# Designing a minibinder for small ribosomal subunit protein uS8

The target is small ribosomal subunit protein uS8 from Syntrophotalea carbinolica.

Target sequence: MAMTDPIADMLTRIRNAGLAKHQKCDMPASNVKLAIVNVLKELGYIKNFKQISDDKQGILRIYLKFDNENKHIIHAIDRVSTPGCRVYVGKDEIPVVKNGLGNAILSTSKGVMHDAAAREAQLGGEVLCSVW

Starting binder sequence: DPLYEEAEGYIKEVEAILAKPLSEDEEEIEERLELAARGRKVFLRYEARVRRMRESGDKNYEDYVDKLFEFRKKLLKLNDETAEMEKARRRNQ

A model of the two together, with the target as the first chain:
């Protein structure tokens, strides 16, 4: 199951680590995971991340962020486009997450970016996940 | 910065409302709905400013991000409480 959708596996690991109040979580690295996590850091949903070298593709380590009540900053993070049901949108169809309080992360011709960046660039693409 | 001050002022308005006990009064529910709608507009402008600060390397970026998530947290709580008040009112009608 997780091997057929590595992005969904990443999101589940983040969600579970946040519920468990773990300061970090690890997973096998990939270019798309690094791109998504970079967007999450840029939006302030995670504290930081790094790639740790091993003899394979490397390990992605994500440092989670908690508020002053020790609650995970990420309230929800969900897979949208899946291998079994891809979701593509045009520039005028970019979803609004949680009435504008959250974000969508898209894969576009100019790379992986958040919804506001895609709207500004007038780019549609595949909606990878949503976060709020 | 006027936008930062506007965000702070809004957060304080919401904190004052959240300090009140929940009620089923229709006017109080409407007040909360109007406050939330106004806050969404301020939030979007504030979020856009934070994005520009990140792109420009502004030294105050981290403080603005912290305020952004504080702002978001207050809006979510306001929305959750308002929904609970609406639900309770319908149950007692």
């Amino acid at each position: 199951m997780a091997m057929t959708d590595p992005i969904a596996d990443m999101l589940t690991r983040i969600r579970n680590a946040g519920l468990a109040k773990h300061q970090k979580c690890d997973m096998p690295a990939s270019n798309v995971k690094l791109a998504i996590v970079n967007v999450l850091k840029e939006l302030g949903y995670i504290k930081n991340f790094k790639q740790i070298s091993d003899d394979k593709q490397g390990i992605l380590r994500i440092y989670l962020k908690f508020d002053n009540e020790n609650k995970h900053i990420i309230h929800a993070i969900d897979r949208v486009s899946t291998p079994g049901c891809r979701v593509y949108v045009g520039k005028d169809e970019i979803p609004v997450v949680k009435n504008g309080l959250g974000n969508a992360i898209l894969s576009t011709s100019k790379g992986v970016m958040h919804d506001a960046a895609a709207r500004e660039a007038q780019l549609g693409g595949e909606v990878l996940c949503s976060v709020w | 910065d006027p936008l930062y001050e506007e965000a702070e002022g809004y957060i304080k308005e919401v904190e004052a409302i959240l300090a009140k006990p929940l009620s089923e009064d229709e006017e109080e529910i409407e007040e909360r709905l109007e406050l939330a709608a106004r806050g969404r507009k301020v939030f979007l402008r504030y979020e856009a400013r934070v994005r520009r600060m990140r792109e420009s390397g502004d030294k105050n970026y981290e403080d603005y991000v912290d305020k952004l998530f504080e702002f978001r947290k207050k809006l979510l709580k306001l929305n959750d409480e308002t929904a609970e008040m609406e639900k309770a009112r319908r149950r007692n009608q």

All structures here are computer models, and every effect on binding is predicted from them, not measured.

## Variant 1: Arg72Glu

What happens when Arg72, in the binder's third helix, becomes a negatively charged glutamate?

Prediction: The change is computed to be highly unfavorable. Arg72 donates a hydrogen bond to the backbone of target Leu101, which a charged glutamate cannot do. That loss may contribute, although the variant cannot be placed reliably on the target. The starting sequence remains the working design.

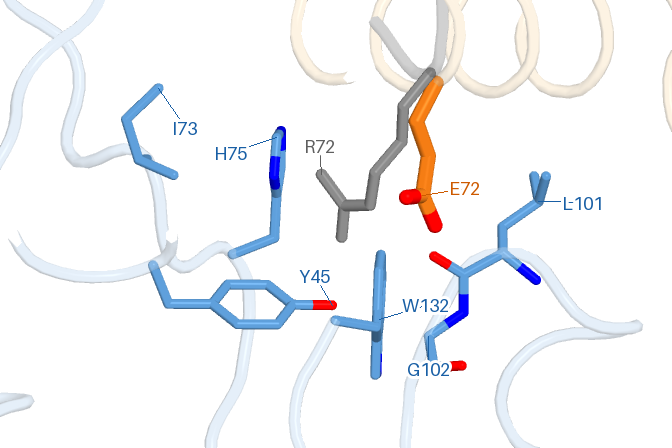
Arg72Glu laid onto the earlier pose, with the old side chain gray, the new one orange, and target Tyr45, Ile73, Leu101 and Trp132 blue. Here and below, any dashes link polar atoms that lie close in one sampled model; a bond that most other predictions lack is treated as absent in the text.

## Variant 2: Phe69Met

How does a flexible methionine compare with Phe69 in binder helix 3?

Prediction: Methionine is predicted to be tolerated, with no clear gain. It keeps phenylalanine's contacts with target Gly44 and Tyr45 but loses Ile73. Binder Arg72 moves its backbone hydrogen bond from target Leu101 to Ile73, and binder Asp66 gains a salt bridge to target Lys65. These shifts may offset one another. The working design keeps Phe69.

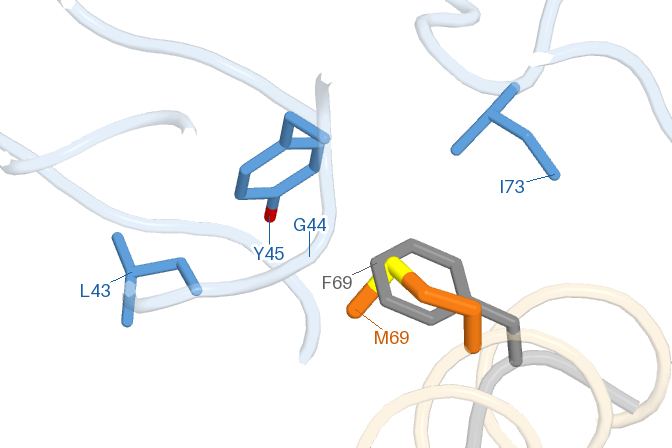
Phe69Met beside target Leu43, Gly44, Tyr45 and Ile73.

## Variant 3: Leu75Phe and Leu76Arg

What if two neighboring leucines in binder helix 3 become phenylalanine and arginine?

Prediction: The pair is predicted to be severely damaging and is dropped. Both leucines rest against target Leu101, and Leu76 also meets target Lys98 and Trp132. The variant has no dependable bound arrangement. Extra bulk or charge may disturb this largely nonpolar patch, but the two effects cannot be separated.

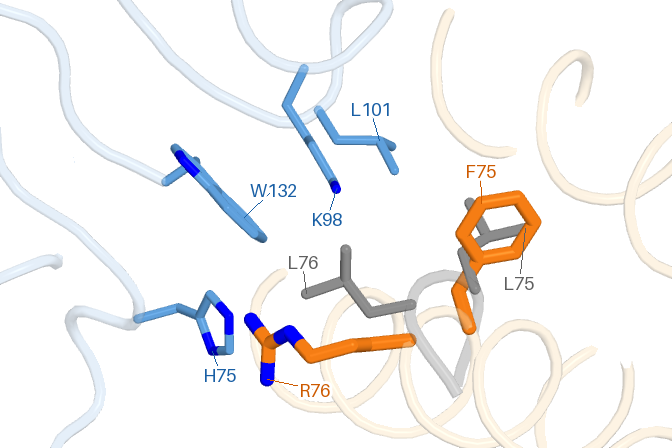
Leu75Phe and Leu76Arg with target His75, Lys98, Leu101 and Trp132.

## Variant 4: Phe69His

What does the polar ring of histidine do in place of binder Phe69?

Prediction: The modelled interaction gets stronger. Histidine preserves the packing against target Gly44, Tyr45 and Ile73 and adds hydrogen bonds to the backbone of target Leu43 and Gly44. A ring that both fills the site and pairs with exposed backbone seems to suit it. Binder Asp66 also gains its salt bridge to target Lys65, though that appears with methionine too, without a net benefit. His69 joins the working design.

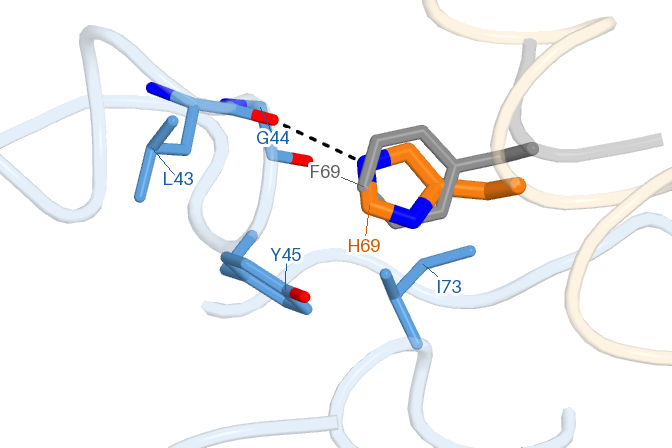
Phe69His among target Leu43, Gly44, Tyr45 and Ile73.

## Variant 5: Arg72Val and Leu75Lys

How does the binder fare with valine at position 72 and lysine one helical turn away at 75?

Prediction: Predicted affinity decreases sharply. In the working design, Arg72 forms hydrogen bonds with target Tyr45 and the backbone of Leu101, while binder Leu75 lies against that same leucine. Valine's side chain cannot make such bonds, and lysine brings charge to a nonpolar contact. Either could matter, since the variant's placement is uncertain. Neither is kept.

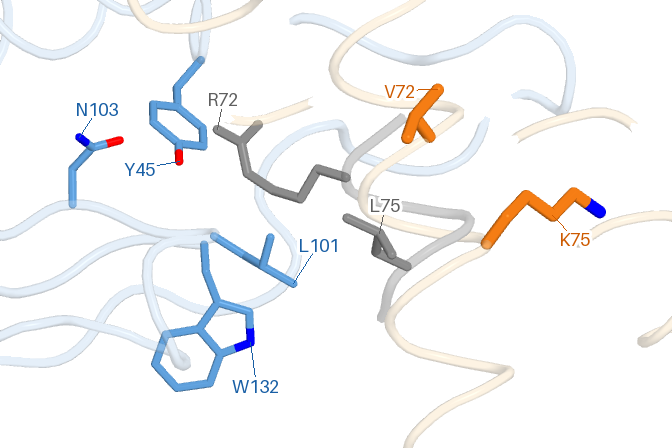
Arg72Val and Leu75Lys laid onto the earlier pose, near target Tyr45, Leu101, Asn103 and Trp132.

## Variant 6: Leu76Val

What follows from shortening Leu76 in binder helix 3 to valine?

Prediction: This change is predicted to be harmful. Leucine reaches target His75, Lys98, Leu101 and Trp132, whereas valine retains only Lys98 and Trp132. Both side chains are hydrophobic, so reach and shape probably make the difference. Leu76 stays.

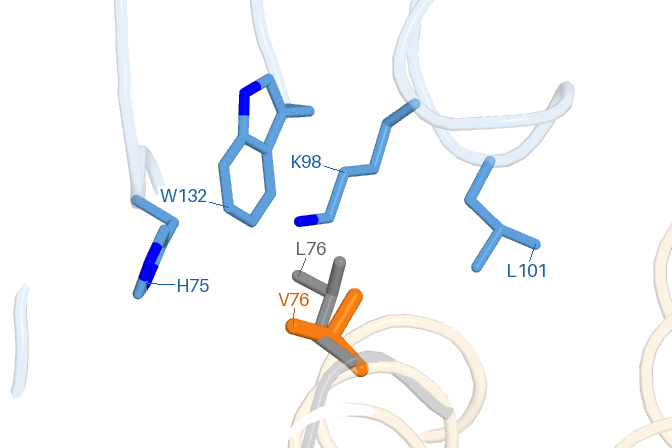
Leu76Val facing target His75, Lys98, Leu101 and Trp132.

## Variant 7: Arg72Leu

What is the effect of a hydrophobic leucine in place of binder Arg72?

Prediction: The modelled interaction gets much weaker, and the change is set aside. Arginine offers both packing and hydrogen bonds to target Tyr45 and Leu101. Leucine could offer only packing, and the variant yields no trustworthy complex. This suggests that arginine's long reach and polar tip matter.

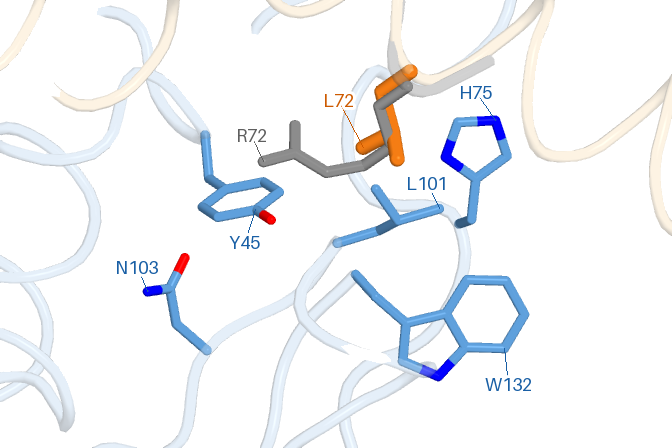
Arg72Leu with target Tyr45, His75, Leu101, Asn103 and Trp132.

## Variant 8: Val65Leu

What happens when Val65 in binder helix 3 grows by one carbon to leucine?

Prediction: Leucine is predicted to be advantageous. Valine only grazes target Leu43, Gly44 and Lys65, while leucine settles against Leu43 and Gly44. The longer side chain probably closes a gap beside the stretch of target that binder His69 engages. Leu65 is carried forward.

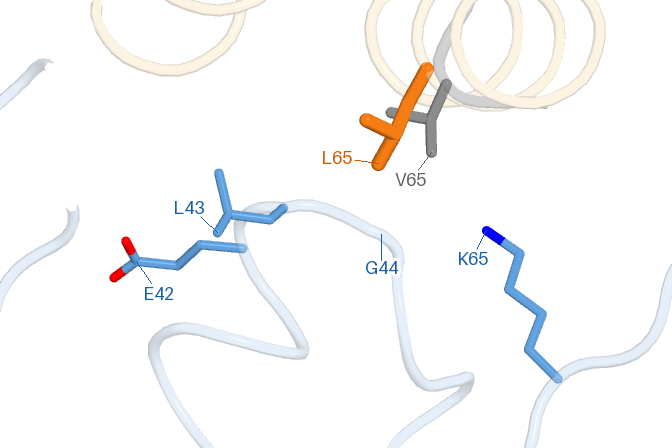
Val65Leu next to target Glu42, Leu43, Gly44 and Lys65.

## Variant 9: Leu65Lys and Asp80Gln

What if binder helix 3 takes lysine at position 65 and glutamine at 80?

Prediction: Together they are computed to be strongly unfavorable. Binder Leu65 sits against target Leu43 and Gly44, while binder Asp80 just brushes target His75. Trading a nonpolar contact for a charge is a plausible cause, but the variant's contacts cannot be assigned and neither change is tested alone. The working design is unchanged.

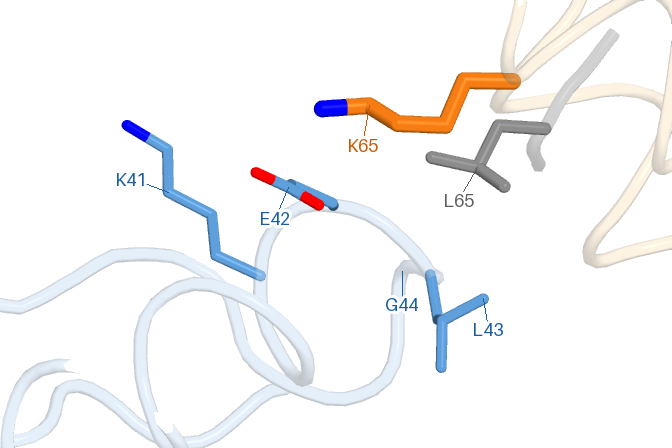
Leu65Lys near target Lys41, Glu42, Leu43 and Gly44.

## Variant 10: Arg72Leu

How does leucine at binder position 72 fare now that Leu65 is present?

Prediction: It is again predicted to be very damaging. The change removes arginine's hydrogen bonds to target Tyr45 and the Leu101 backbone, and no reliable binding mode emerges. The added packing at binder position 65 does not appear to compensate, so Arg72 stays.

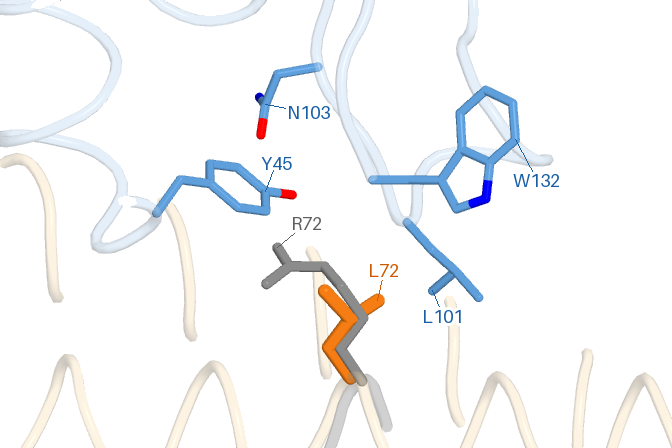
Arg72Leu alongside target Tyr45, Leu101, Asn103 and Trp132.

## Variant 11: Asp80Ser

What does a small, neutral serine do in place of Asp80 in binder helix 3?

Prediction: Serine is predicted to be harmless, performing about as well as aspartate. Asp80 makes only glancing contact with target His75, and serine has no lasting partner, so the position seems peripheral. The working design retains Asp80.

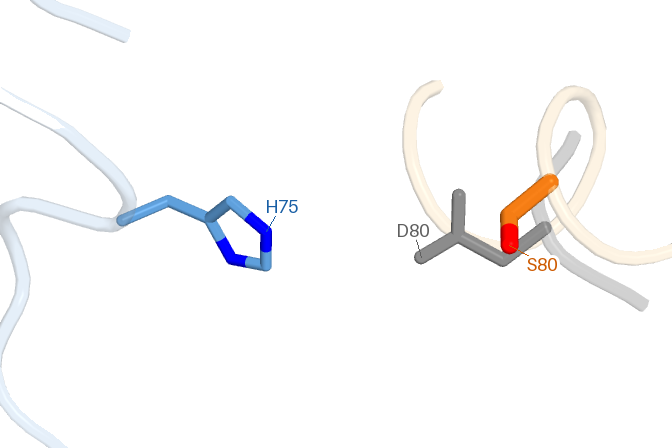
Asp80Ser and target His75.

## Variant 12: Asp66Ile

How does swapping acidic Asp66 in binder helix 3 for isoleucine affect the design?

Prediction: Predicted affinity decreases. Aspartate forms a salt bridge with target Lys65, whereas isoleucine finds no consistent contact. The binder apparently gives up a charge pair without receiving any packing in return. Asp66 is retained.

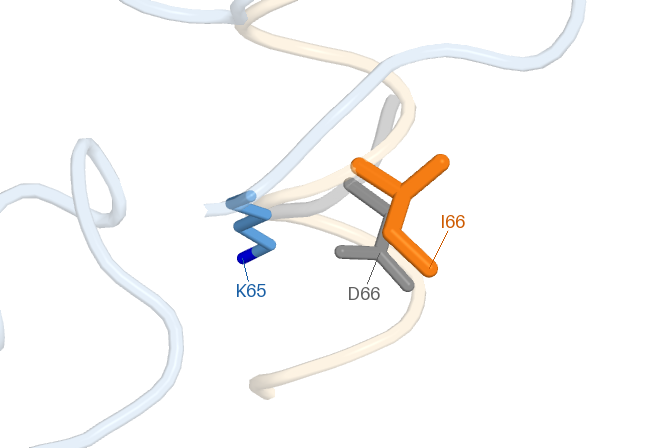
Asp66Ile and target Lys65.

## Variant 13: Arg40Asn and Phe43Ile

What happens when Arg40 and Phe43 in binder helix 2 become the smaller asparagine and isoleucine?

Prediction: The modelled interaction gets far weaker, and both changes are discarded. Arg40 lies along target Asn99 and hydrogen-bonds to its backbone, while Phe43 leans on target Leu101. Their replacements only skim Leu101. The shorter side chains probably fall short of this target loop, though each one's share of the loss is unknown.

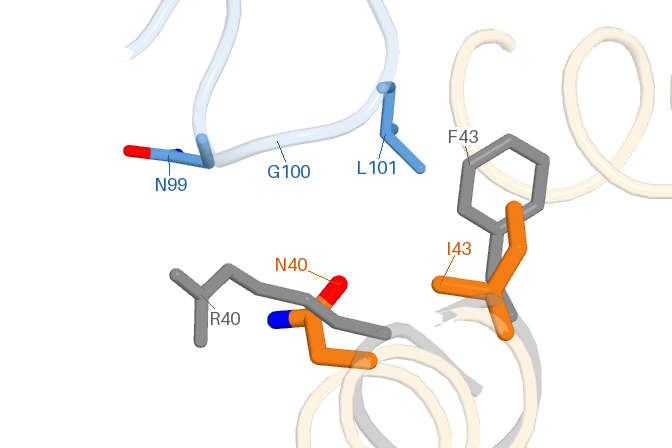
Arg40Asn and Phe43Ile beside target Asn99, Gly100 and Leu101.

## Variant 14: Asp66Ile and Leu76Phe

What results from combining isoleucine at binder position 66 with phenylalanine at 76?

Prediction: The combination is predicted to be highly harmful and is not adopted. It removes the salt-bridge partner of target Lys65 and enlarges the residue nestled among target His75, Lys98, Leu101 and Trp132. The setback exceeds that of Asp66Ile alone, suggesting that the ring fits poorly, although the modelled complex is too uncertain to show how.

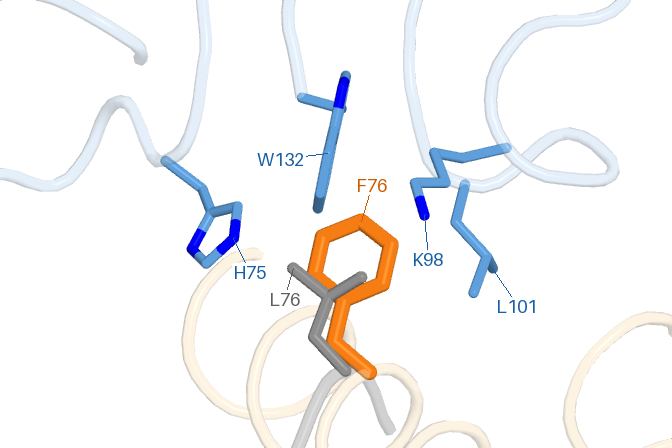
Leu76Phe among target His75, Lys98, Leu101 and Trp132.

## Variant 15: Glu34Asp and Arg54Tyr

What if binder helix 2 carries aspartate at position 34 and tyrosine at 54?

Prediction: The pair is predicted to be helpful, and both changes enter the working design. Position 34 has no persistent target contact with either residue. Arg54 both touches target Glu42 and forms a salt bridge with it, while tyrosine keeps only the packing. These contacts do not explain the gain, and neither change can be credited alone.

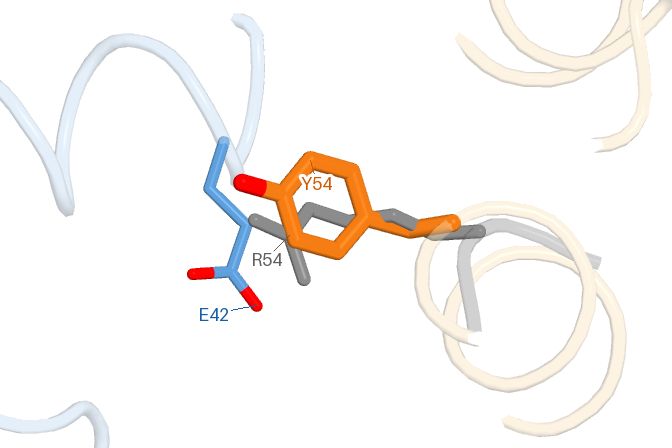
Arg54Tyr with target Glu42.

## Variant 16: Glu6Lys and His69Phe

How does the binder respond to lysine at position 6 in helix 1, together with a return to Phe69?

Prediction: The result is computed to be unfavorable, so neither change is kept. Position 6 does not engage the target before or after. Phe69 still meets target Gly44, Tyr45 and Ile73 but lacks histidine's backbone hydrogen bonds, a likely cause given variant 4. Binder Leu65 also loses touch with target Leu43, and binder Asp66 loses its salt bridge.

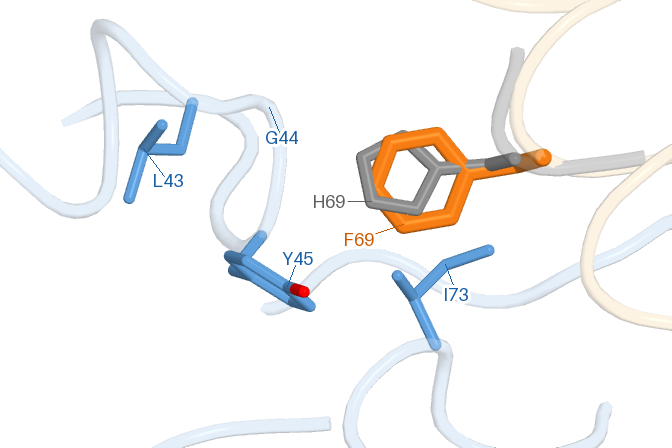
His69Phe beside target Leu43, Gly44, Tyr45 and Ile73.

## Variant 17: Arg40Ala and Leu65Tyr

What comes of trimming binder Arg40 to alanine while enlarging Leu65 to tyrosine?

Prediction: Predicted affinity decreases steeply. Alanine gives up arginine's packing and hydrogen bond with target Asn99. Tyrosine exchanges leucine's contacts with target Leu43 and Gly44 for a hydrogen bond to the backbone of target Glu42. Binder Asp66 also loses its salt bridge, and binder Arg51 parts from target Ala116. The new bond seems unable to repay these combined losses, and the pair is dropped.

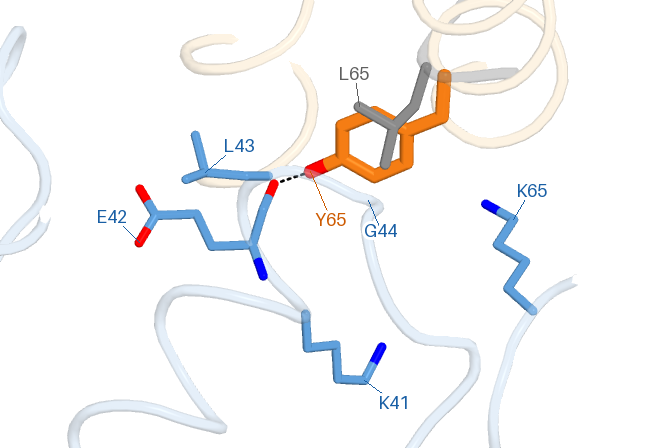
Leu65Tyr with target Lys41, Glu42, Leu43, Gly44 and Lys65.

## Variant 18: His69Phe and Glu86Gln

What happens when Phe69 is paired with glutamine at position 86, farther along binder helix 3?

Prediction: The modelled interaction gets weaker, and the working design stands. Neither residue at position 86 makes lasting contact. Phenylalanine again keeps the ring packing but loses the hydrogen bonds to target Leu43 and Gly44, while binder Leu65 and Asp66 lose the same contacts as in variant 16. Alongside variant 4, this supports a preference for histidine.

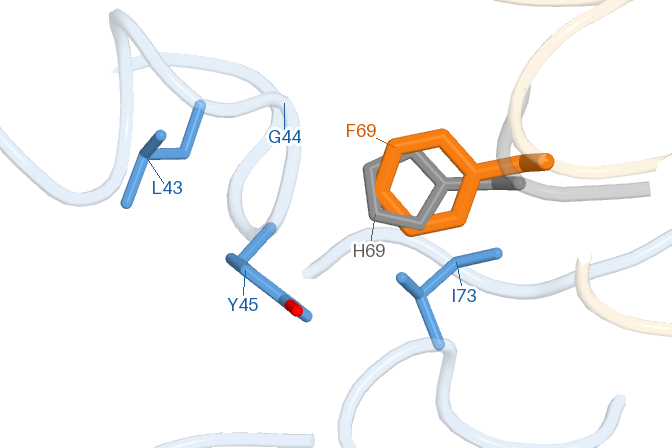
His69Phe near target Leu43, Gly44, Tyr45 and Ile73.

## The final design: Glu34Asp, Arg54Tyr, Val65Leu and Phe69His

The best design overall is variant 15, which carries these four changes. Its predicted binding is far better than that of the starting design, and its interface is modelled with confidence.

Final binder sequence: DPLYEEAEGYIKEVEAILAKPLSEDEEEIEERLDLAARGRKVFLRYEARVRRMYESGDKNYEDYLDKLHEFRKKLLKLNDETAEMEKARRRNQ

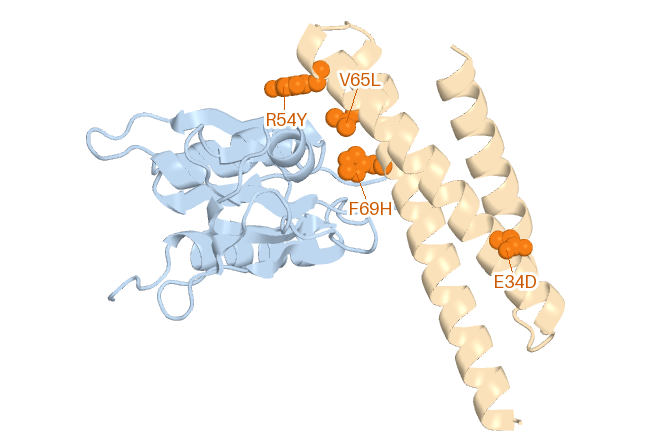
The whole final complex, with the target pale blue, the binder pale orange, and side chains that differ from the start as orange spheres.

## What this target wants from a binder

The predictions favor an interface centered on binder helix 3, with side chains that combine packing and hydrogen bonds to the target's backbone. Histidine at position 69 does this around target Leu43 and Gly44, and is preferred to phenylalanine. Arginine at 72 does it at target Leu101 while also bonding to Tyr45, and every variant that replaces it fares much worse.

Around these anchors, the models prefer leucine to the shorter valine at binder positions 65 and 76. Binder Leu75 adds nonpolar contact with target Leu101, though it is changed only in pairs. Aspartate at binder position 66 is favored opposite target Lys65. The final model also has salt bridges from binder Glu62 to target Lys41 and from binder Lys73 to target Asp67 and Glu69, but their value is untested.

On binder helix 2, the predictions favor keeping long Arg40 and aromatic Phe43 against the target loop from Asn99 to Leu101, again on the evidence of paired changes. Binder Tyr54 is supported only together with Asp34.

The changes to avoid, by these predictions, are those that strip hydrogen-bonding groups from binder positions 69 and 72, shorten the leucines at 65 and 76, or put a hydrophobic residue at 66. Combinations that place a charge or an aromatic ring at 65, 75 or 76 are also computed to be strongly unfavorable.